User: The target is the cyclophilin TM1367-like domain-containing protein from Candidatus Nitrosocosmicus sp. SS, possibly just one domain of it.

Target sequence: MLLSGSNSSVSRISIELVINGVDILPAQLVRHLSPLTIRKIINSMPISGILHKFGDSFIYFQTDIKMGSEKSIGQFKKGDIAFSPQSSIFCIFLRDSITAQKFNLVGHMISSNLDILSSIKMGDQMTLRKSEIF

Starting minibinder: GLSEKEIEELAKDLSEVLKAYDKFEEKNLEELDIKIKKKYSEEEFNAFKEIFKEVFEDAPYTRLIYKDGYAYIKAFSNKEDYEKFLSQ

Predicted complex (target, then binder):
């Protein structure tokens, strides 16, 4: 990997959210938001789970990652990506939201068009993986 | 091993280092020189070092130093300055 001329950085890790093995959505993890949480997420990749909706606020899937609170917050913007220490779920926010429990903020969707995430159906699966394009 | 509280403090220190490193990369600064204010025991430093090595594996011209109980992170924008630093 050539460090000069690369789009990668130490703090900002390009990832892909893959729905049903077909739709690929770019996102970015930002290590300084939650460095220990992000270390565990990265070391567990690829991570897959069955998608669920929490009202109109966020979609999520269950992980087996165990991580406590790390600078947890209760207010999120559309496109924010977070991890719940209480439930071990990986969350993508579909709109600006206030949550009953605090989550560890870990990154953001790159695309502003989240329509495919809003349209998930029962049984849809997501895989998180590192981006292979640099 | 380290207590949960000790791990939380290491995470806060690491977050500040990463934030500064992000700025160093974004703004193309010539040098980064960070001293972690908390004095680390050897156990704390070794835990920090393990995470640091993993996170900064591909970071060029960057070094973690432990001196008199304090951790320092040094980074340089170019090989020449880095090698001068190492030769001291």
């Amino acid at each position: 990997m050539l460090l000069s001329g690369s789009n990668s950085s130490v703090s900002r890790i390009s990832i892909e959210l893959v729905i049903n093995g077909v739709d690929i959505l770019p996102a970015q993890l930002v290590r300084h938001l939650s460095p220990l949480t992000i270390r565990k997420i990265i070391n567990s990749m690829p991570i897959s789970g069955i998608l669920h909706k929490f009202g109109d606020s966020f979609i999520y899937f269950q992980t087996d990652i165990k991580m406590g609170s790390e600078k947890s917050i209760g207010q999120f913007k559309k496109g924010d990506i977070a991890f719940s220490p209480q439930s071990s779920i990986f969350c993508i926010f579909l709109r600006d939201s206030i949550t009953a429990q605090k989550f560890n903020l870990v990154g953001h969707m790159i695309s502003s068009n989240l329509d495919i995430l809003s349209s998930i159906k029962m049984g849809d699966q997501m895989t998180l993986r590192k981006s292979e394009i640099f | 091993g380290l207590s949960e509280k000790e791990i939380e403090e290491l995470a806060k220190d690491l977050s500040e280092v990463l934030k500064a490193y992000d700025k160093f990369e974004e703004k193309n600064l010539e040098e980064l020189d960070i001293k972690i204010k908390k004095k680390y025991s050897e156990e704390e430093f070794n835990a920090f070092k393990e995470i640091f090595k993993e996170v900064f594996e591909d970071a060029p011209y960057t070094r973690l130093i432990y001196k008199d109980g304090y951790a320092y992170i040094k980074a340089f924008s170019n090989k020449e300055d880095y090698e001068k630093f190492l030769s001291q």

Every structure and outcome here is a computed prediction, with no experiment to confirm it.

Is there a predicted binding penalty for D to L at binder position 22? On the first helix, D22 touches the target's S11 and H32 and forms a salt bridge with R12.

Reply: None; it is a predicted gain, and this becomes the best design so far. L22 rests against the target's S11, with a backbone hydrogen bond to it. The binder's E25 also gains hydrogen bonds to S11, and E26 reaches R12. Removing the charge may let the helix settle better against this loop.

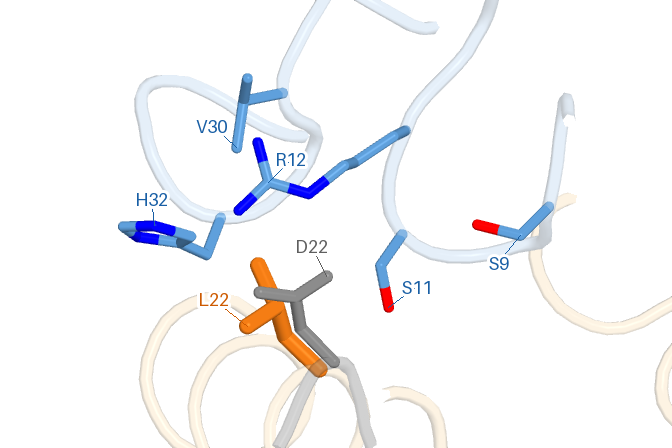
D to L at position 22 near the target's S11, R12 and H32, with the old side chain gray, the new one orange and target residues blue. The close-ups each come from a single predicted structure, whose polar contacts are dashed; the description keeps to bonds found in a majority of the models.

User: How would that design fare with L to I at position 14 and V to Q at position 55? L14 touches the target's P35, and V55, on the second helix, touches R31.

Reply: Likely better, so both mutations carry forward. I14 still meets P35, while Q55 touches R31 and P35 and hydrogen-bonds to the P35 backbone. That bond, impossible for a valine side chain, may help, but neither mutation can take the credit alone.

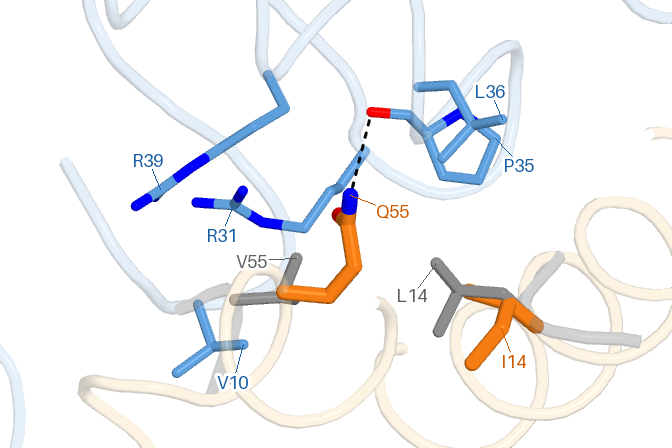
L to I at position 14 and V to Q at position 55, by the target's R31 and P35.

User: What would you expect from E to Q at position 26 with P to V at position 60? E26 forms a salt bridge with the target's R12; P60, in a loop, has no steady target contact.

Reply: A large predicted decline, so both are dropped. Q26 only grazes R12, and V60 makes no lasting contact. The binder shifts, and its L22 and E25 lose their hydrogen bonds to the target's S11. The missing charge is a plausible cause, though the loop mutation may contribute.

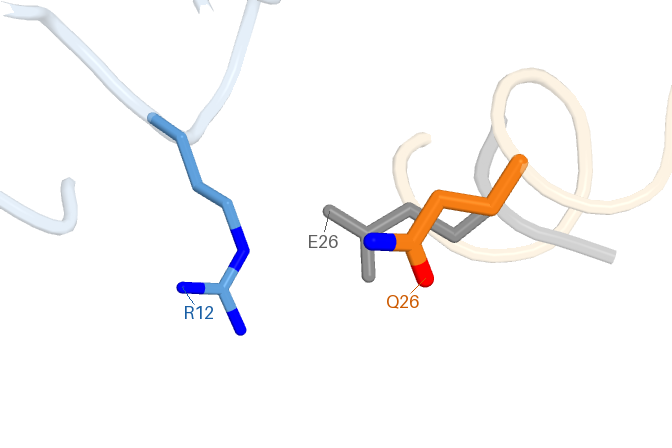
E to Q at position 26, beside the target's R12.

User: Does S to N at position 15 carry a penalty? S15 touches the target's P35 and hydrogen-bonds to K71 and the backbone of H32.

Reply: Yes, a large predicted one. The variant cannot be placed reliably, so its contacts are unknown. Serine's small hydroxyl may fit a space too tight for asparagine.

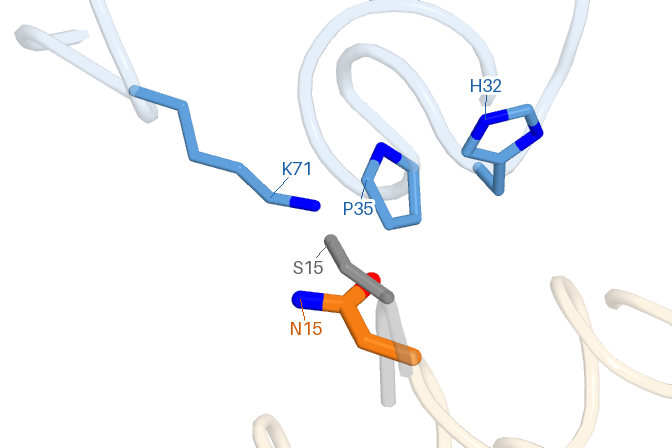
S to N at position 15, with the target's H32, P35 and K71.

User: How would L to D at position 22 with Q to V at position 55 compare with the best design so far? L22 lies against the target's S11, and Q55 against R31 and P35.

Reply: Likely far worse. D22 regains its salt bridge with the target's R12, but the binder's E25 loses its bonds to S11, and V55 touches only R31. Only I14 now differs from the start, so it apparently cannot sustain the gains alone.

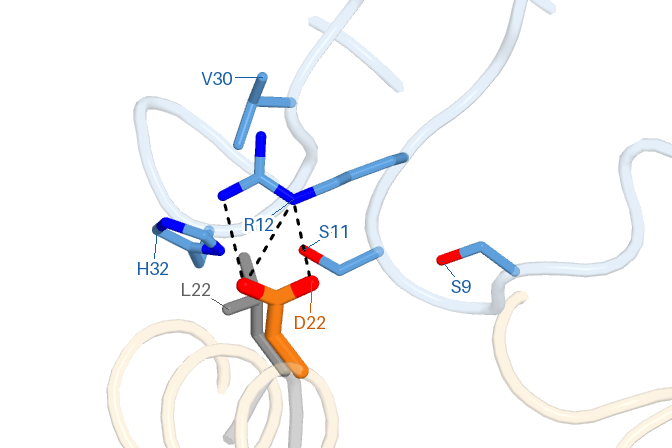
L to D at position 22, near the target's S11, R12 and H32.

User: What do you anticipate from E to G at position 26, the residue paired with the target's R12?

Reply: A steep predicted decline. G26 has no steady target contact, and the binder's L22 touches R12 instead. Together with the glutamine variant, this suggests the negative charge matters, although glycine can also destabilize a helix.

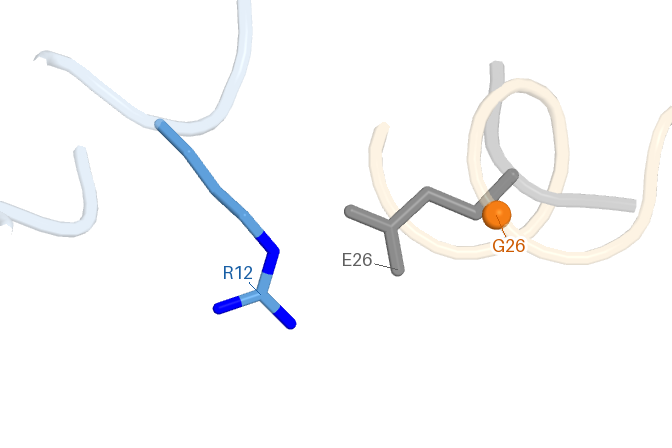
E to G at position 26, beside the target's R12.

User: Is there a cost to Q to Y at position 55? Q55 touches the target's R31 and hydrogen-bonds to the P35 backbone.

Reply: Yes, a heavy one in the prediction. Y55 keeps those contacts and adds R39. However, the binder's L18 leaves P35, and L22 and E25 lose their bonds to the target's S11 backbone. The bulky ring may disturb how the first helix sits.

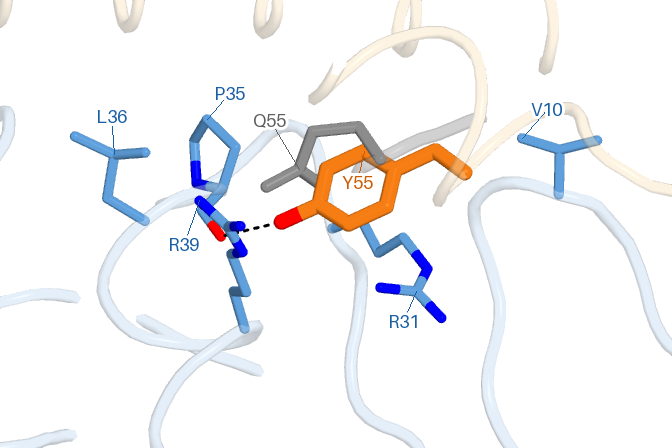
Q to Y at position 55, by the target's R31, P35 and R39.

User: How would the binder fare with L to H at position 22, where leucine touches the target's S11?

Reply: Likely much worse than the best design so far. H22 retains the backbone bond to S11, touches H32 and hydrogen-bonds to R12. But the binder's E26 loses its packing against R12, and I51 leaves the target's L36. Histidine may be displacing a better partner for the arginine.

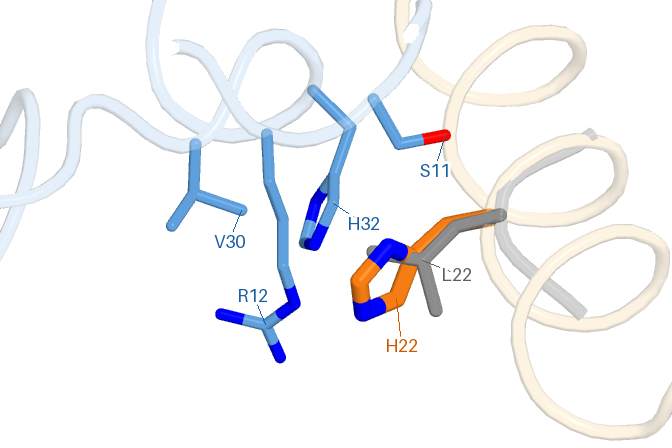
L to H at position 22, near the target's S11, R12 and H32.

User: What should follow from L to A at position 22 with F to Y at position 56? L22 rests on the target's S11, while F56, on the second helix, just brushes V10.

Reply: A large drop in predicted binding, with no dependable placement on the target. Alanine may leave a gap, or tyrosine's hydroxyl may fit poorly; this variant cannot separate the two.

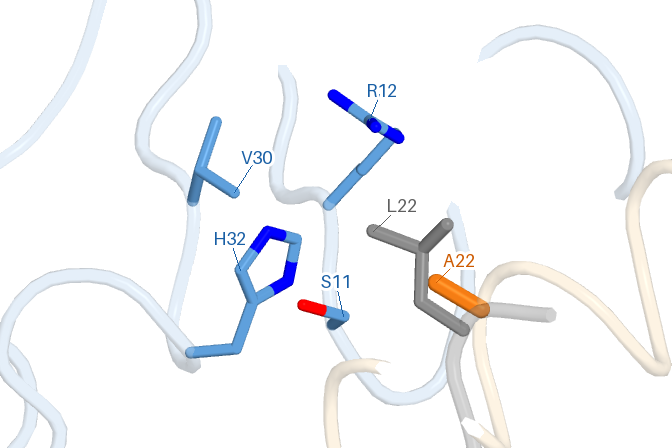
L to A at position 22, with the target's S11, R12 and H32.

User: Any penalty for I to L at position 14 with K to V at position 19? I14 contacts the target's P35, and K19 contacts H32.

Reply: Yes, a severe predicted penalty, and the binding arrangement is uncertain. Earlier designs accommodate L14, which casts suspicion on V19: valine is shorter than lysine and less suited to helices. Neither mutation is isolated, though.

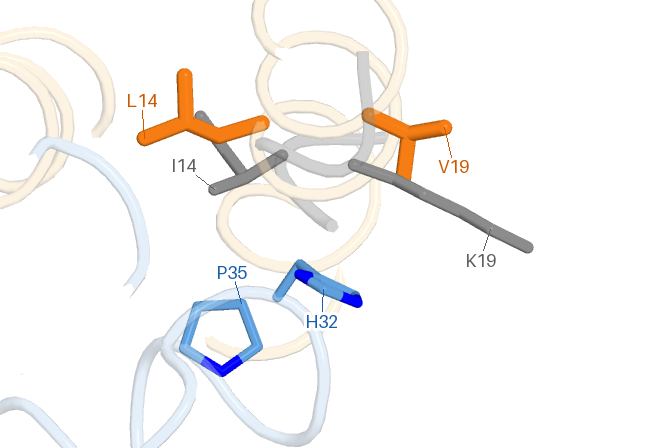
I to L at position 14 and K to V at position 19, with the target's P35 and H32.

User: Were the binder to carry L to W at position 22, replacing the leucine against the target's S11, how would it do?

Reply: Likely far worse. W22 keeps the S11 contacts and adds H32, but the binder's E26 again loses its packing against the target's R12. As with histidine, a ring here seems to interfere with that pairing.

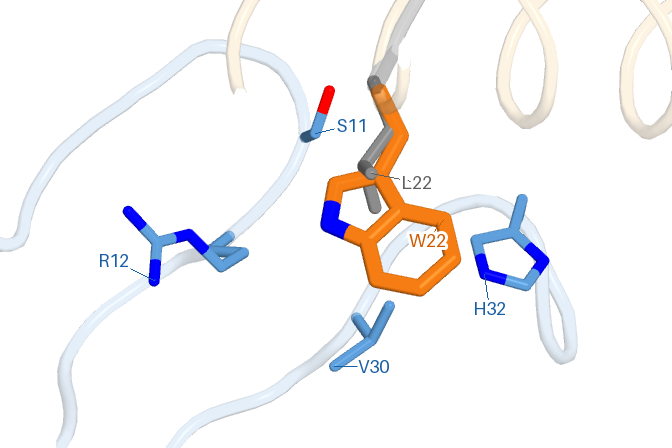
L to W at position 22, near the target's S11, R12 and H32.

User: What would you expect from F to V at position 56, which only skims the target's V10?

Reply: A sharp predicted decline. V56 sits more firmly against V10, and the binder's Q55 gains a backbone bond to the target's R31, so the contacts do not explain the result. Phenylalanine may support the binder's own fold.

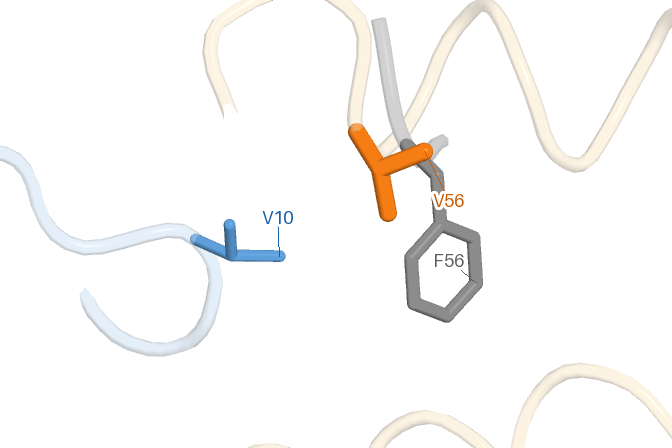
F to V at position 56, beside the target's V10.

User: Is there a penalty for K to Y at position 19 with L to E at position 22? K19 touches the target's H32, and L22 touches S11.

Reply: Yes, a large one is predicted. Y19 still meets H32, while E22 abandons S11 for a salt bridge with R12. The binder's E25 loses its bonds to the backbone of the target's V10 and S11. As with aspartate, an acid at 22 may draw the helix away from that loop, though Y19 could share the blame.

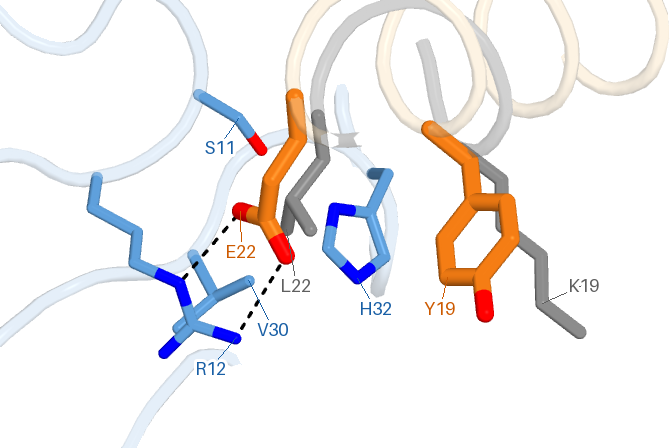
K to Y at position 19 and L to E at position 22, near the target's S11, R12 and H32.

User: How would E to L at position 25 compare with the best design so far? E25 hydrogen-bonds to the target's S9 and S11 and to the backbone of V10 and S11.

Reply: Likely far worse, and no trustworthy complex emerges. Leucine's side chain cannot form hydrogen bonds, so it probably removes an anchor on this loop.

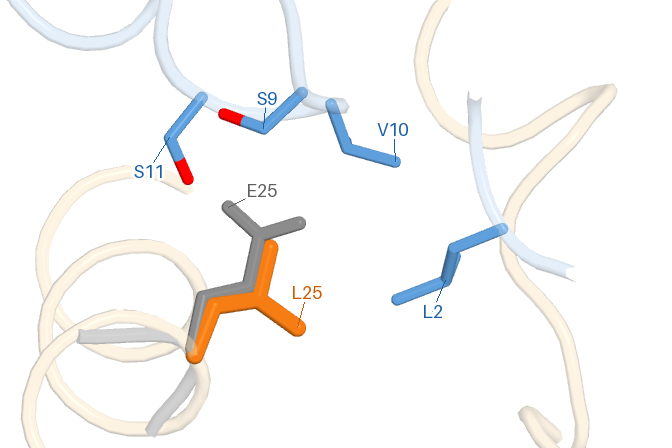
E to L at position 25, overlaid on the earlier design's pose, by the target's S9, V10 and S11.

User: What do you anticipate from E to Y at position 54? On the second helix, E54 lies against the target's R39 and makes a backbone hydrogen bond to it.

Reply: A predicted decline, though milder than the other losses. Y54 touches R39 and hydrogen-bonds to the target's N43, but the backbone bond disappears and the binder's Q55 leaves R31. An acid probably complements the arginine better.

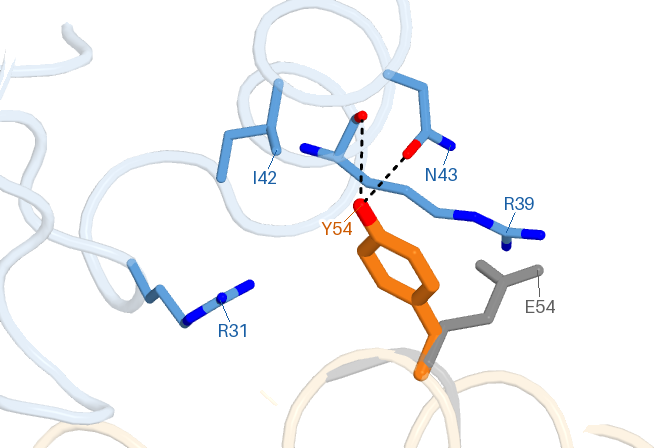
E to Y at position 54, by the target's R39 and N43.

User: Any cost to S to D at position 15 with Q to V at position 55? S15 hydrogen-bonds to the target's H32 backbone and K71, and Q55 to the P35 backbone.

Reply: Yes, a large predicted cost, with no reliable docked position. Aspartate may crowd position 15, as asparagine seems to, and valine cannot supply glutamine's side-chain hydrogen bond. Their separate shares are unknown.

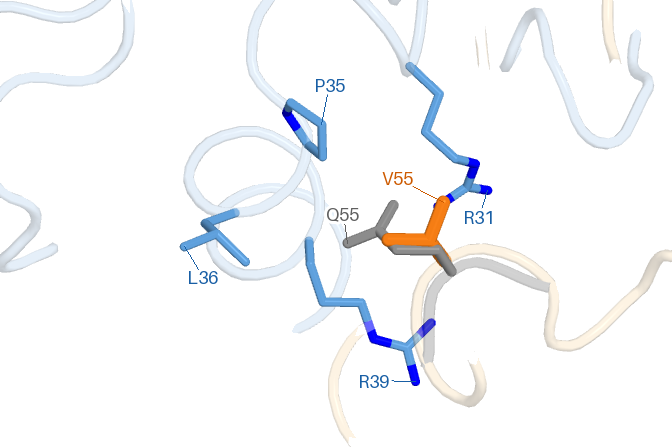
Q to V at position 55, overlaid on the earlier design's pose, by the target's R31 and P35.

User: Which design is best overall?

Reply: The second variant, carrying I14, L22 and Q55. It is predicted to bind far better than the start, with a confidently modelled interface.

Its sequence: GLSEKEIEELAKDISEVLKAYLKFEEKNLEELDIKIKKKYSEEEFNAFKEIFKEQFEDAPYTRLIYKDGYAYIKAFSNKEDYEKFLSQ

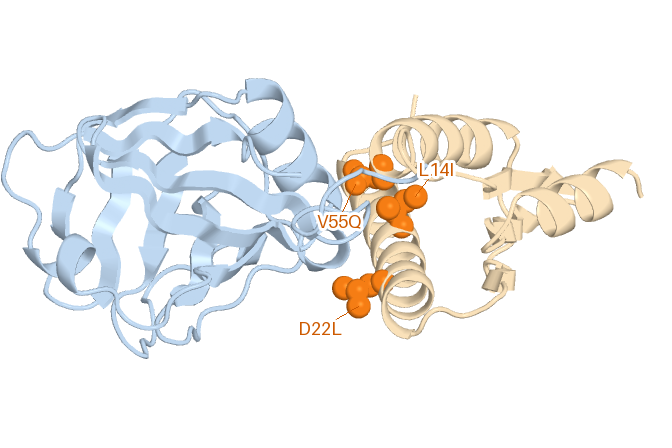
The final complex, with the target pale blue, the binder pale orange and side chains that differ from the start as orange spheres.

User: What does this target want from a binder?

Reply: The predictions favor a first helix anchored by polar side chains: a small S15 bonding to the target's H32 backbone and K71, E25 bonding to the loop from S9 to S11, and an acidic E26 facing R12. Between them, binder position 22 does best with leucine, which is uncharged and moderate in size. The binder's I14 and L18 offer nonpolar surface to the target's P35, and K19 lies against H32, though none of these three is tested alone.

On the second helix, they favor an acidic E54 by the target's R39, a slender, polar Q55 reaching the P35 backbone, and keeping F56 despite its slight contact.

They disfavor larger side chains at binder position 15, acids or rings at 22, removing the acids at 25 and 26, and tyrosine at 54 or 55. An added contact often comes with lower predicted binding when existing ones are disturbed.